User: A surface that mixes aromatic rings with charged and polar groups poses a chemical problem: a binder has to cover the greasy parts without stranding charges away from water. Here that surface belongs to an AraC effector-binding domain-containing protein from Enterococcus, and the binder is a nanobody.

Target: MDFCVESMDAFQLLGKAERQFINIVQANKFWDLCKQDGTLERLTRYSTSLDKEYIGIADSSSYDGKSYLYYIATPFDGNAIPDGFMTIHLPASLWIKFTCSSFVLDTANKDIWAYIYSEFFPASEYKPTEYQLEVYPCGDGSYSENKAEIWISVKTKA

Starting nanobody: QVQLVESGGGSVQAGGSLRLSCAASGNTSSLELMGWFRQGPGKEREGVASINRKKDRRYYTDSVKGRFTISQDNAKNTIYLQMNSLKPEDTAMYFCAGADWVALGIDEPYAYQYWGRGTQVTVSS

How do the two meet?

Model: All structures and binding outcomes here are computed by a model, not measured. Residues are numbered sequentially along each chain, without an antibody numbering scheme. The nanobody's CDR3 loop makes most of the contacts, including those with the target's helical Trp113, Tyr117 and Phe121, while CDR2 meets target loops at Ile22 and Asp64.

User: The first trial is Tyr110→Arg in CDR3. This tyrosine lies against the target's Trp113, Ala114 and Tyr117, with a backbone hydrogen bond to Ser118. What happens?

Model: The modelled interface deteriorates sharply, and the starting design remains the current lead. No reliable binding arrangement emerges. A flexible, charged side chain is probably a poor substitute for a ring on this hydrophobic patch.

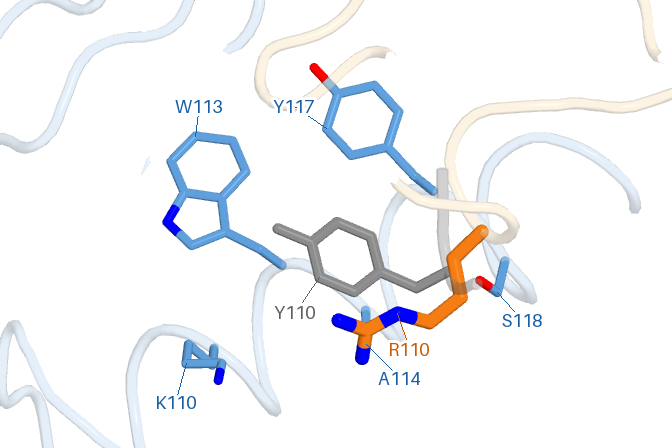
Tyr110→Arg near the target's Trp113, Ala114 and Tyr117, with the old side chain gray, the new one orange and target residues blue. These views use one predicted model apiece and draw its polar contacts as dashes; the description keeps to bonds found in a majority of the models.

User: What about Arg57→Ile in CDR2, where the arginine rests against the target's Asp64?

Model: Predicted affinity rises, making this the current lead. Ile57 contacts the target's Tyr63, whose ring plausibly suits a compact hydrocarbon neighbor. In CDR3, Trp101 gains contact with the target's Pro122, while Ile106 loses the target's Ile22.

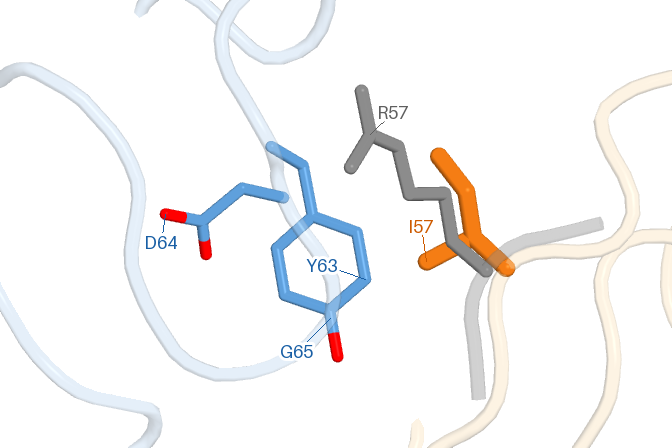
Arg57→Ile beside the target's Tyr63, Asp64 and Gly65.

User: Thr28, in CDR1, has no consistent contact with the target. How does Thr28→Val fare?

Model: The modelled interaction is essentially unchanged, and the change is dropped. Valine makes no lasting contact either, so trading a hydroxyl for a methyl probably matters little here.

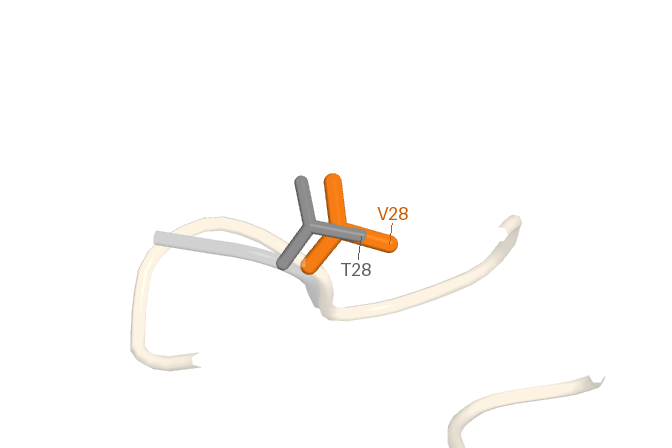
Thr28→Val, with no target residue close enough to draw.

User: Next is Ile57→Arg/Asp107→Tyr. Ile57 touches the target's Tyr63, and Asp107, in CDR3, touches its Ile22.

Model: The modelled interaction gets weaker, so the current lead stays. Arg57 hydrogen-bonds to the backbone of the target's Tyr63, Tyr107 bonds to the backbone of its Gly65, and the binder's Tyr59 also reaches Gly65. Extra hydrogen bonds need not help, since they replace bonds to water. Undoing the earlier gain at 57 could explain the loss, leaving the effect of Tyr107 uncertain.

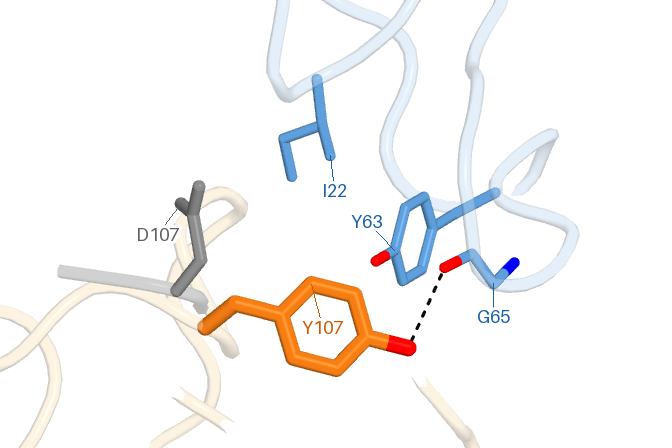
Asp107→Tyr among the target's Ile22, Tyr63 and Gly65.

User: And Arg58→Lys/Ala103→Ser? Arg58, in CDR2, only grazes the target's Gly65, while Ala103, in CDR3, sits against its Tyr117.

Model: Predicted affinity stays about level, and the pair is not kept. Lys58 brushes the target's Tyr63 and Gly65, Ser103 retains Tyr117, and the binder's Ile106 regains Ile22. Both swaps are conservative, which may explain the lack of effect.

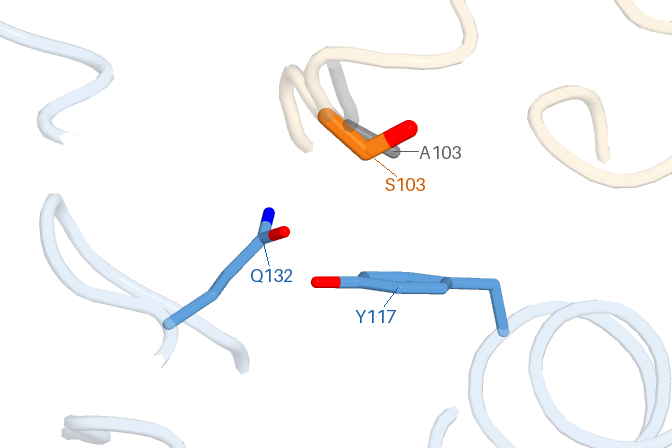
Ala103→Ser near the target's Tyr117 and Gln132.

User: Consider Arg58→Tyr/Tyr59→Phe/Tyr110→Val. Arg58 skims the target's Gly65, Tyr59 contacts its Ile22, and Tyr110 covers the patch around its Trp113.

Model: This variant is far less likely to bind, by the model, and is discarded. It cannot be placed on the target with confidence. Losing the ring at 110 is a reasonable suspect, since valine covers much less surface, but the three changes cannot be separated.

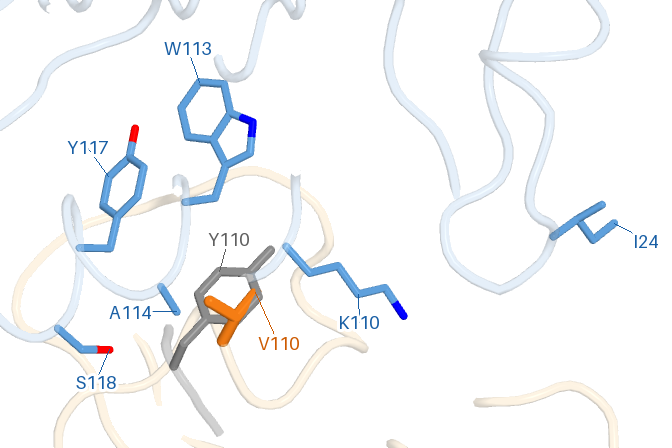
Tyr110→Val near the target's Trp113, Ala114, Tyr117 and Ser118.

User: What does Arg58→Ile do alone, given the arginine's marginal contact with the target's Gly65?

Model: It makes no appreciable difference to the modelled interface, so Arg58 stays. Isoleucine has the same glancing contact, which suggests that the positive charge here contributes little.

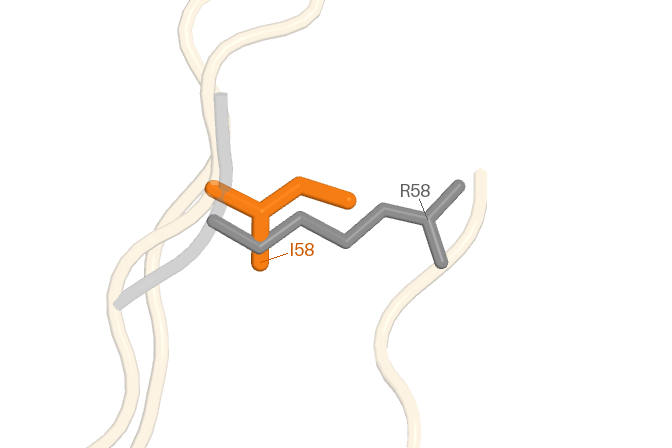
Arg58→Ile, with no target residue near enough to be shown.

User: Now Ile106→Tyr/Asp107→Lys, both in CDR3. The old residues touch the target's Tyr63 and Ile22, respectively.

Model: Predicted affinity falls steeply, and neither change is kept. Tyr106 contacts both target residues and hydrogen-bonds to Tyr63, while Lys107 only brushes Ile22. The binder's Glu108 also loses contact with the target's Lys110. Added bulk or the reversed charge may disturb the loop, though neither change is tested alone.

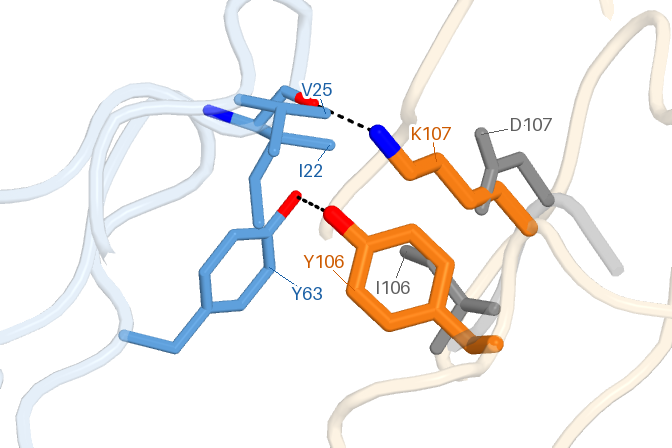
Ile106→Tyr/Asp107→Lys beside the target's Ile22, Val25 and Tyr63.

User: How about Gly105→Ala/Asp107→Thr? Gly105, also in CDR3, has no regular target partner, and Asp107 lies against the target's Ile22.

Model: The modelled interface improves, and this becomes the current lead. Ala105 has no regular partner either, and Thr107 just skims Ile22, but the binder's Leu104 now reaches the target's Tyr63. Alanine may stiffen the loop, or removing a charge beside a hydrophobic residue may help. The credit belongs to the pair.

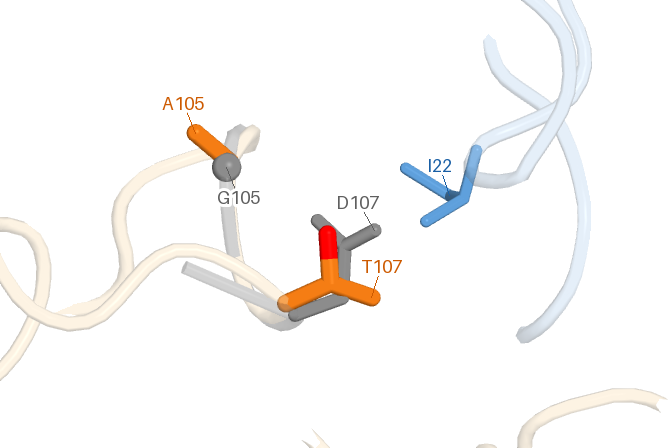
Gly105→Ala/Asp107→Thr near the target's Ile22.

User: The next trial is Ala103→Arg/Ile106→Phe/Tyr110→Ile. On the target, Ala103 meets Tyr117, Ile106 meets Tyr63, and Tyr110 meets Trp113, Ala114 and Tyr117.

Model: The modelled interaction gets much weaker, leaving the current lead in place. The model finds no dependable way to dock this variant. Every variant lacking Tyr110 has fared this way, although the larger side chains at 103 and 106 could also crowd the interface.

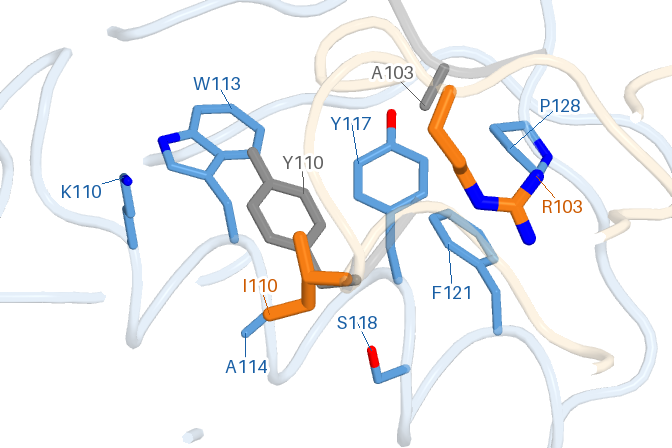
Tyr110→Ile and Ala103→Arg, with the variant laid onto the earlier design's pose, near the target's Trp113, Tyr117 and Phe121.

User: What if Ile106→Ala trims the side chain that touches the target's Tyr63?

Model: The design is less likely to bind, by the model, so Ile106 stays. Alanine holds no steady contact. The binder's Leu104 loses the target's Tyr63, and Tyr59 shifts from the target's Ile22 to Tyr63. Isoleucine apparently fills space that helps keep this hydrophobic cluster organized.

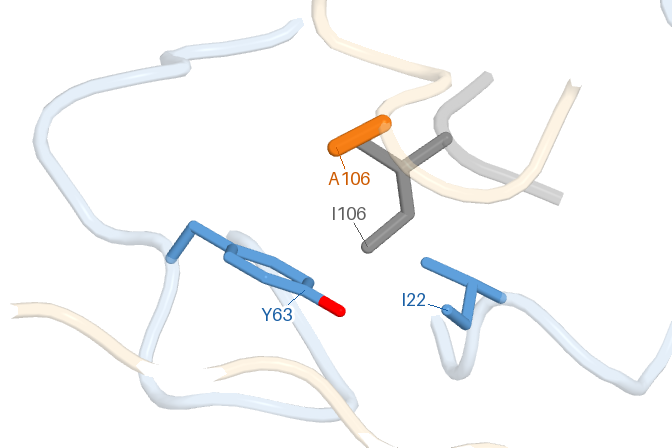
Ile106→Ala beside the target's Ile22 and Tyr63.

User: Take Asn52→Asp/Lys54→Glu/Ala103→Ser. The two CDR2 residues have no persistent target contacts, and Ala103 adjoins the target's Tyr117.

Model: The modelled interaction gets stronger, and all three changes enter the current lead. Asp52 and Glu54 still make no persistent contact, Ser103 keeps Tyr117, and the binder's Ile57 adds the target's Asp64. These contacts do not really explain the gain. Ser103 appeared earlier in a neutral pair, so the more negative CDR2 might matter, but nothing isolates it.

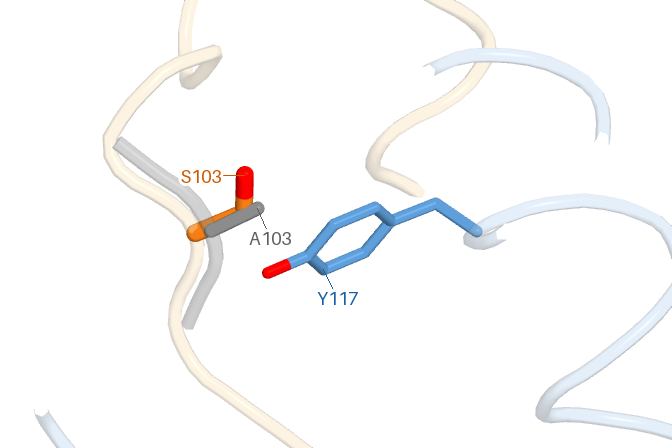
Ala103→Ser against the target's Tyr117.

User: What comes of Arg58→Lys/Ile106→Val? Arg58 still grazes the target's Gly65, and Ile106 now contacts both its Ile22 and Tyr63.

Model: Predicted affinity holds roughly steady, and the current lead is retained. Lys58 behaves like the arginine, while Val106 touches both partners more lightly. Valine keeps a branched hydrocarbon shape, which seems to be enough.

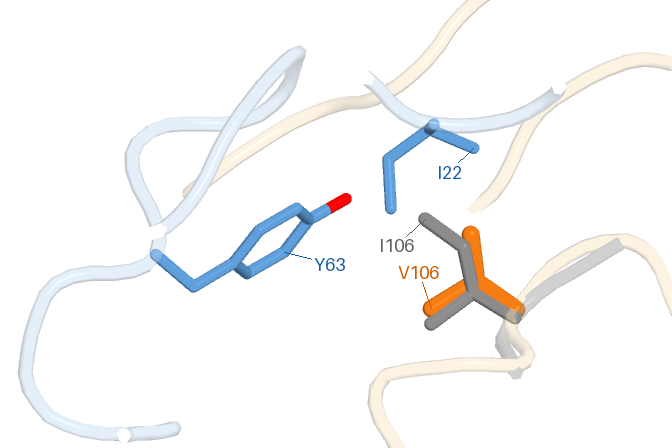
Ile106→Val near the target's Ile22 and Tyr63.

User: And Arg58→Lys/Ile106→Pro, starting from those same contacts?

Model: The modelled interface deteriorates, so the pair is set aside. Lys58 again skims the target's Gly65, which the binder's Tyr59 now contacts too. Pro106 keeps the target's Ile22 but loses Tyr63. Because the preceding trial also had Lys58, the difference points to proline, perhaps through its shorter reach or constrained backbone.

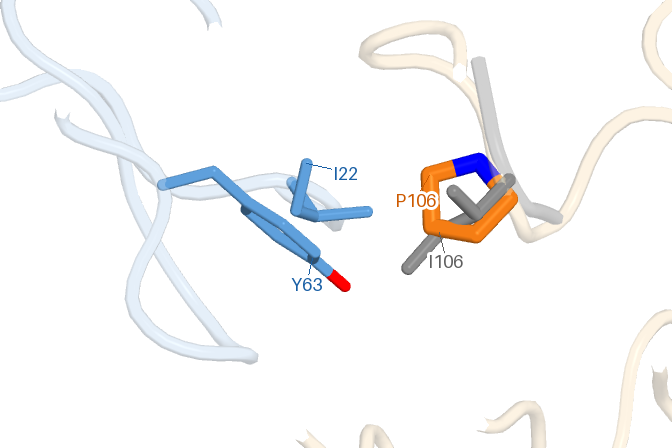
Ile106→Pro near the target's Ile22 and Tyr63.

User: In the current lead, Thr107 touches and hydrogen-bonds to the target's Asn23. What does Thr107→His do?

Model: The design is about as likely to bind as before, by the model, and threonine stays. Histidine preserves the hydrogen bond and adds contact with the target's Ile22. Either polar side chain seems able to satisfy Asn23, and the extra contact brings no evident benefit.

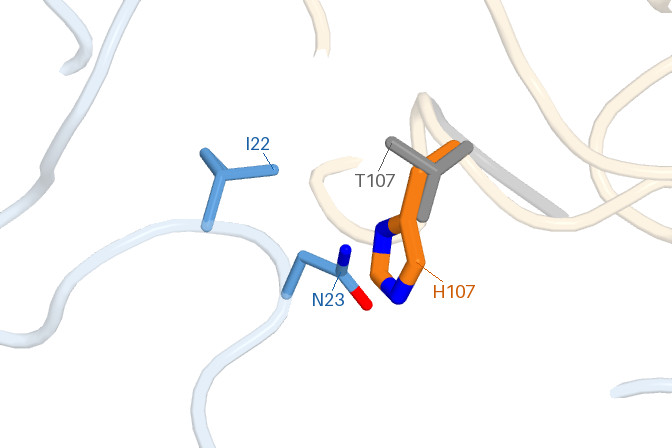
Thr107→His beside the target's Ile22 and Asn23.

User: Leu104, in CDR3, nestles among the target's Ala58, Ser60, Tyr63 and Tyr68. What follows from Leu104→Tyr?

Model: Predicted affinity drops a long way, and leucine is retained. Tyr104 keeps Ala58 and Tyr68, reaches the target's Gln132 and makes a backbone hydrogen bond to Ser60, but loses Tyr63. The binder's Tyr110 also regains its backbone bond to the target's Ser118. Despite those bonds, a long, flat ring with a hydroxyl probably fits this hollow less well than leucine does.

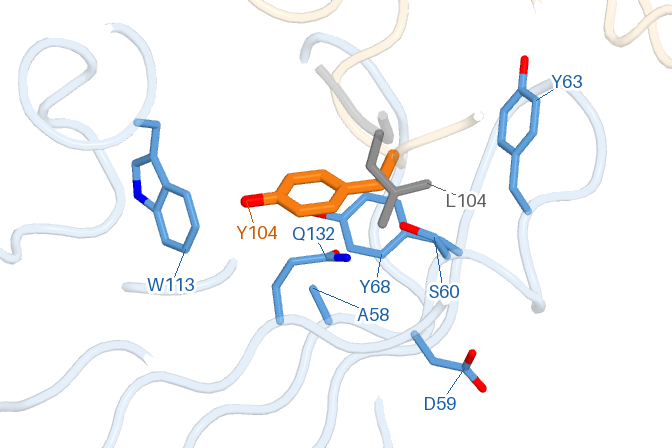
Leu104→Tyr among the target's Ala58, Ser60, Tyr63, Tyr68 and Gln132.

User: Which design comes out best overall?

Model: The one carrying Asn52→Asp/Lys54→Glu/Arg57→Ile/Ala103→Ser/Gly105→Ala/Asp107→Thr. It is far more likely to bind than the starting nanobody, by the model, and its interface is predicted with confidence.

Final nanobody: QVQLVESGGGSVQAGGSLRLSCAASGNTSSLELMGWFRQGPGKEREGVASIDREKDIRYYTDSVKGRFTISQDNAKNTIYLQMNSLKPEDTAMYFCAGADWVSLAITEPYAYQYWGRGTQVTVSS

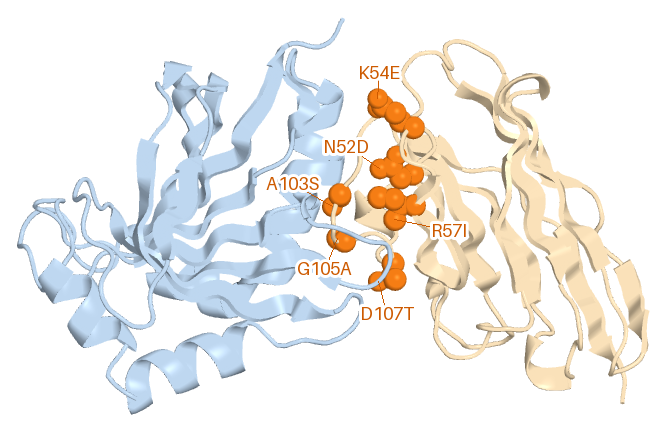
The whole final complex, with the target pale blue, the binder pale orange and side chains that differ from the start as orange spheres.

User: So what does this target want from a binder?

Model: The predictions favor hydrophobic side chains of the right size, mostly in CDR3. The binder's Tyr110 supplies a ring for the target's Trp113, Ala114 and Tyr117, and Leu104 fits the hollow by the target's Ala58 and Tyr68. Around the target's Tyr63, branched aliphatic residues are favored: isoleucine at binder position 57, and isoleucine or valine at 106. Trp101 spans the target's Tyr117, Phe121, Pro122, Lys127 and Pro128, and Tyr59 meets its Ile22, though neither is varied alone.

Polar contacts complete the modelled interface. The binder's Glu32 and Glu108 form salt bridges with the target's Lys127 and Lys110, respectively, but their contributions are untested. Threonine or histidine at binder position 107 pairs with the target's Asn23, and a small residue at 103 sits comfortably against Tyr117. Ala105, Asp52 and Glu54 are supported only in combination with other changes, while positions 28 and 58 look fairly tolerant.

The predictions argue against removing the binder's Tyr110, enlarging Leu104 to tyrosine, restoring arginine at 57, or putting alanine or proline at 106. Aromatic residues at 106 also deserve caution, though they appear only alongside other changes. Here the model appears to favor a good fit over additional hydrogen bonds.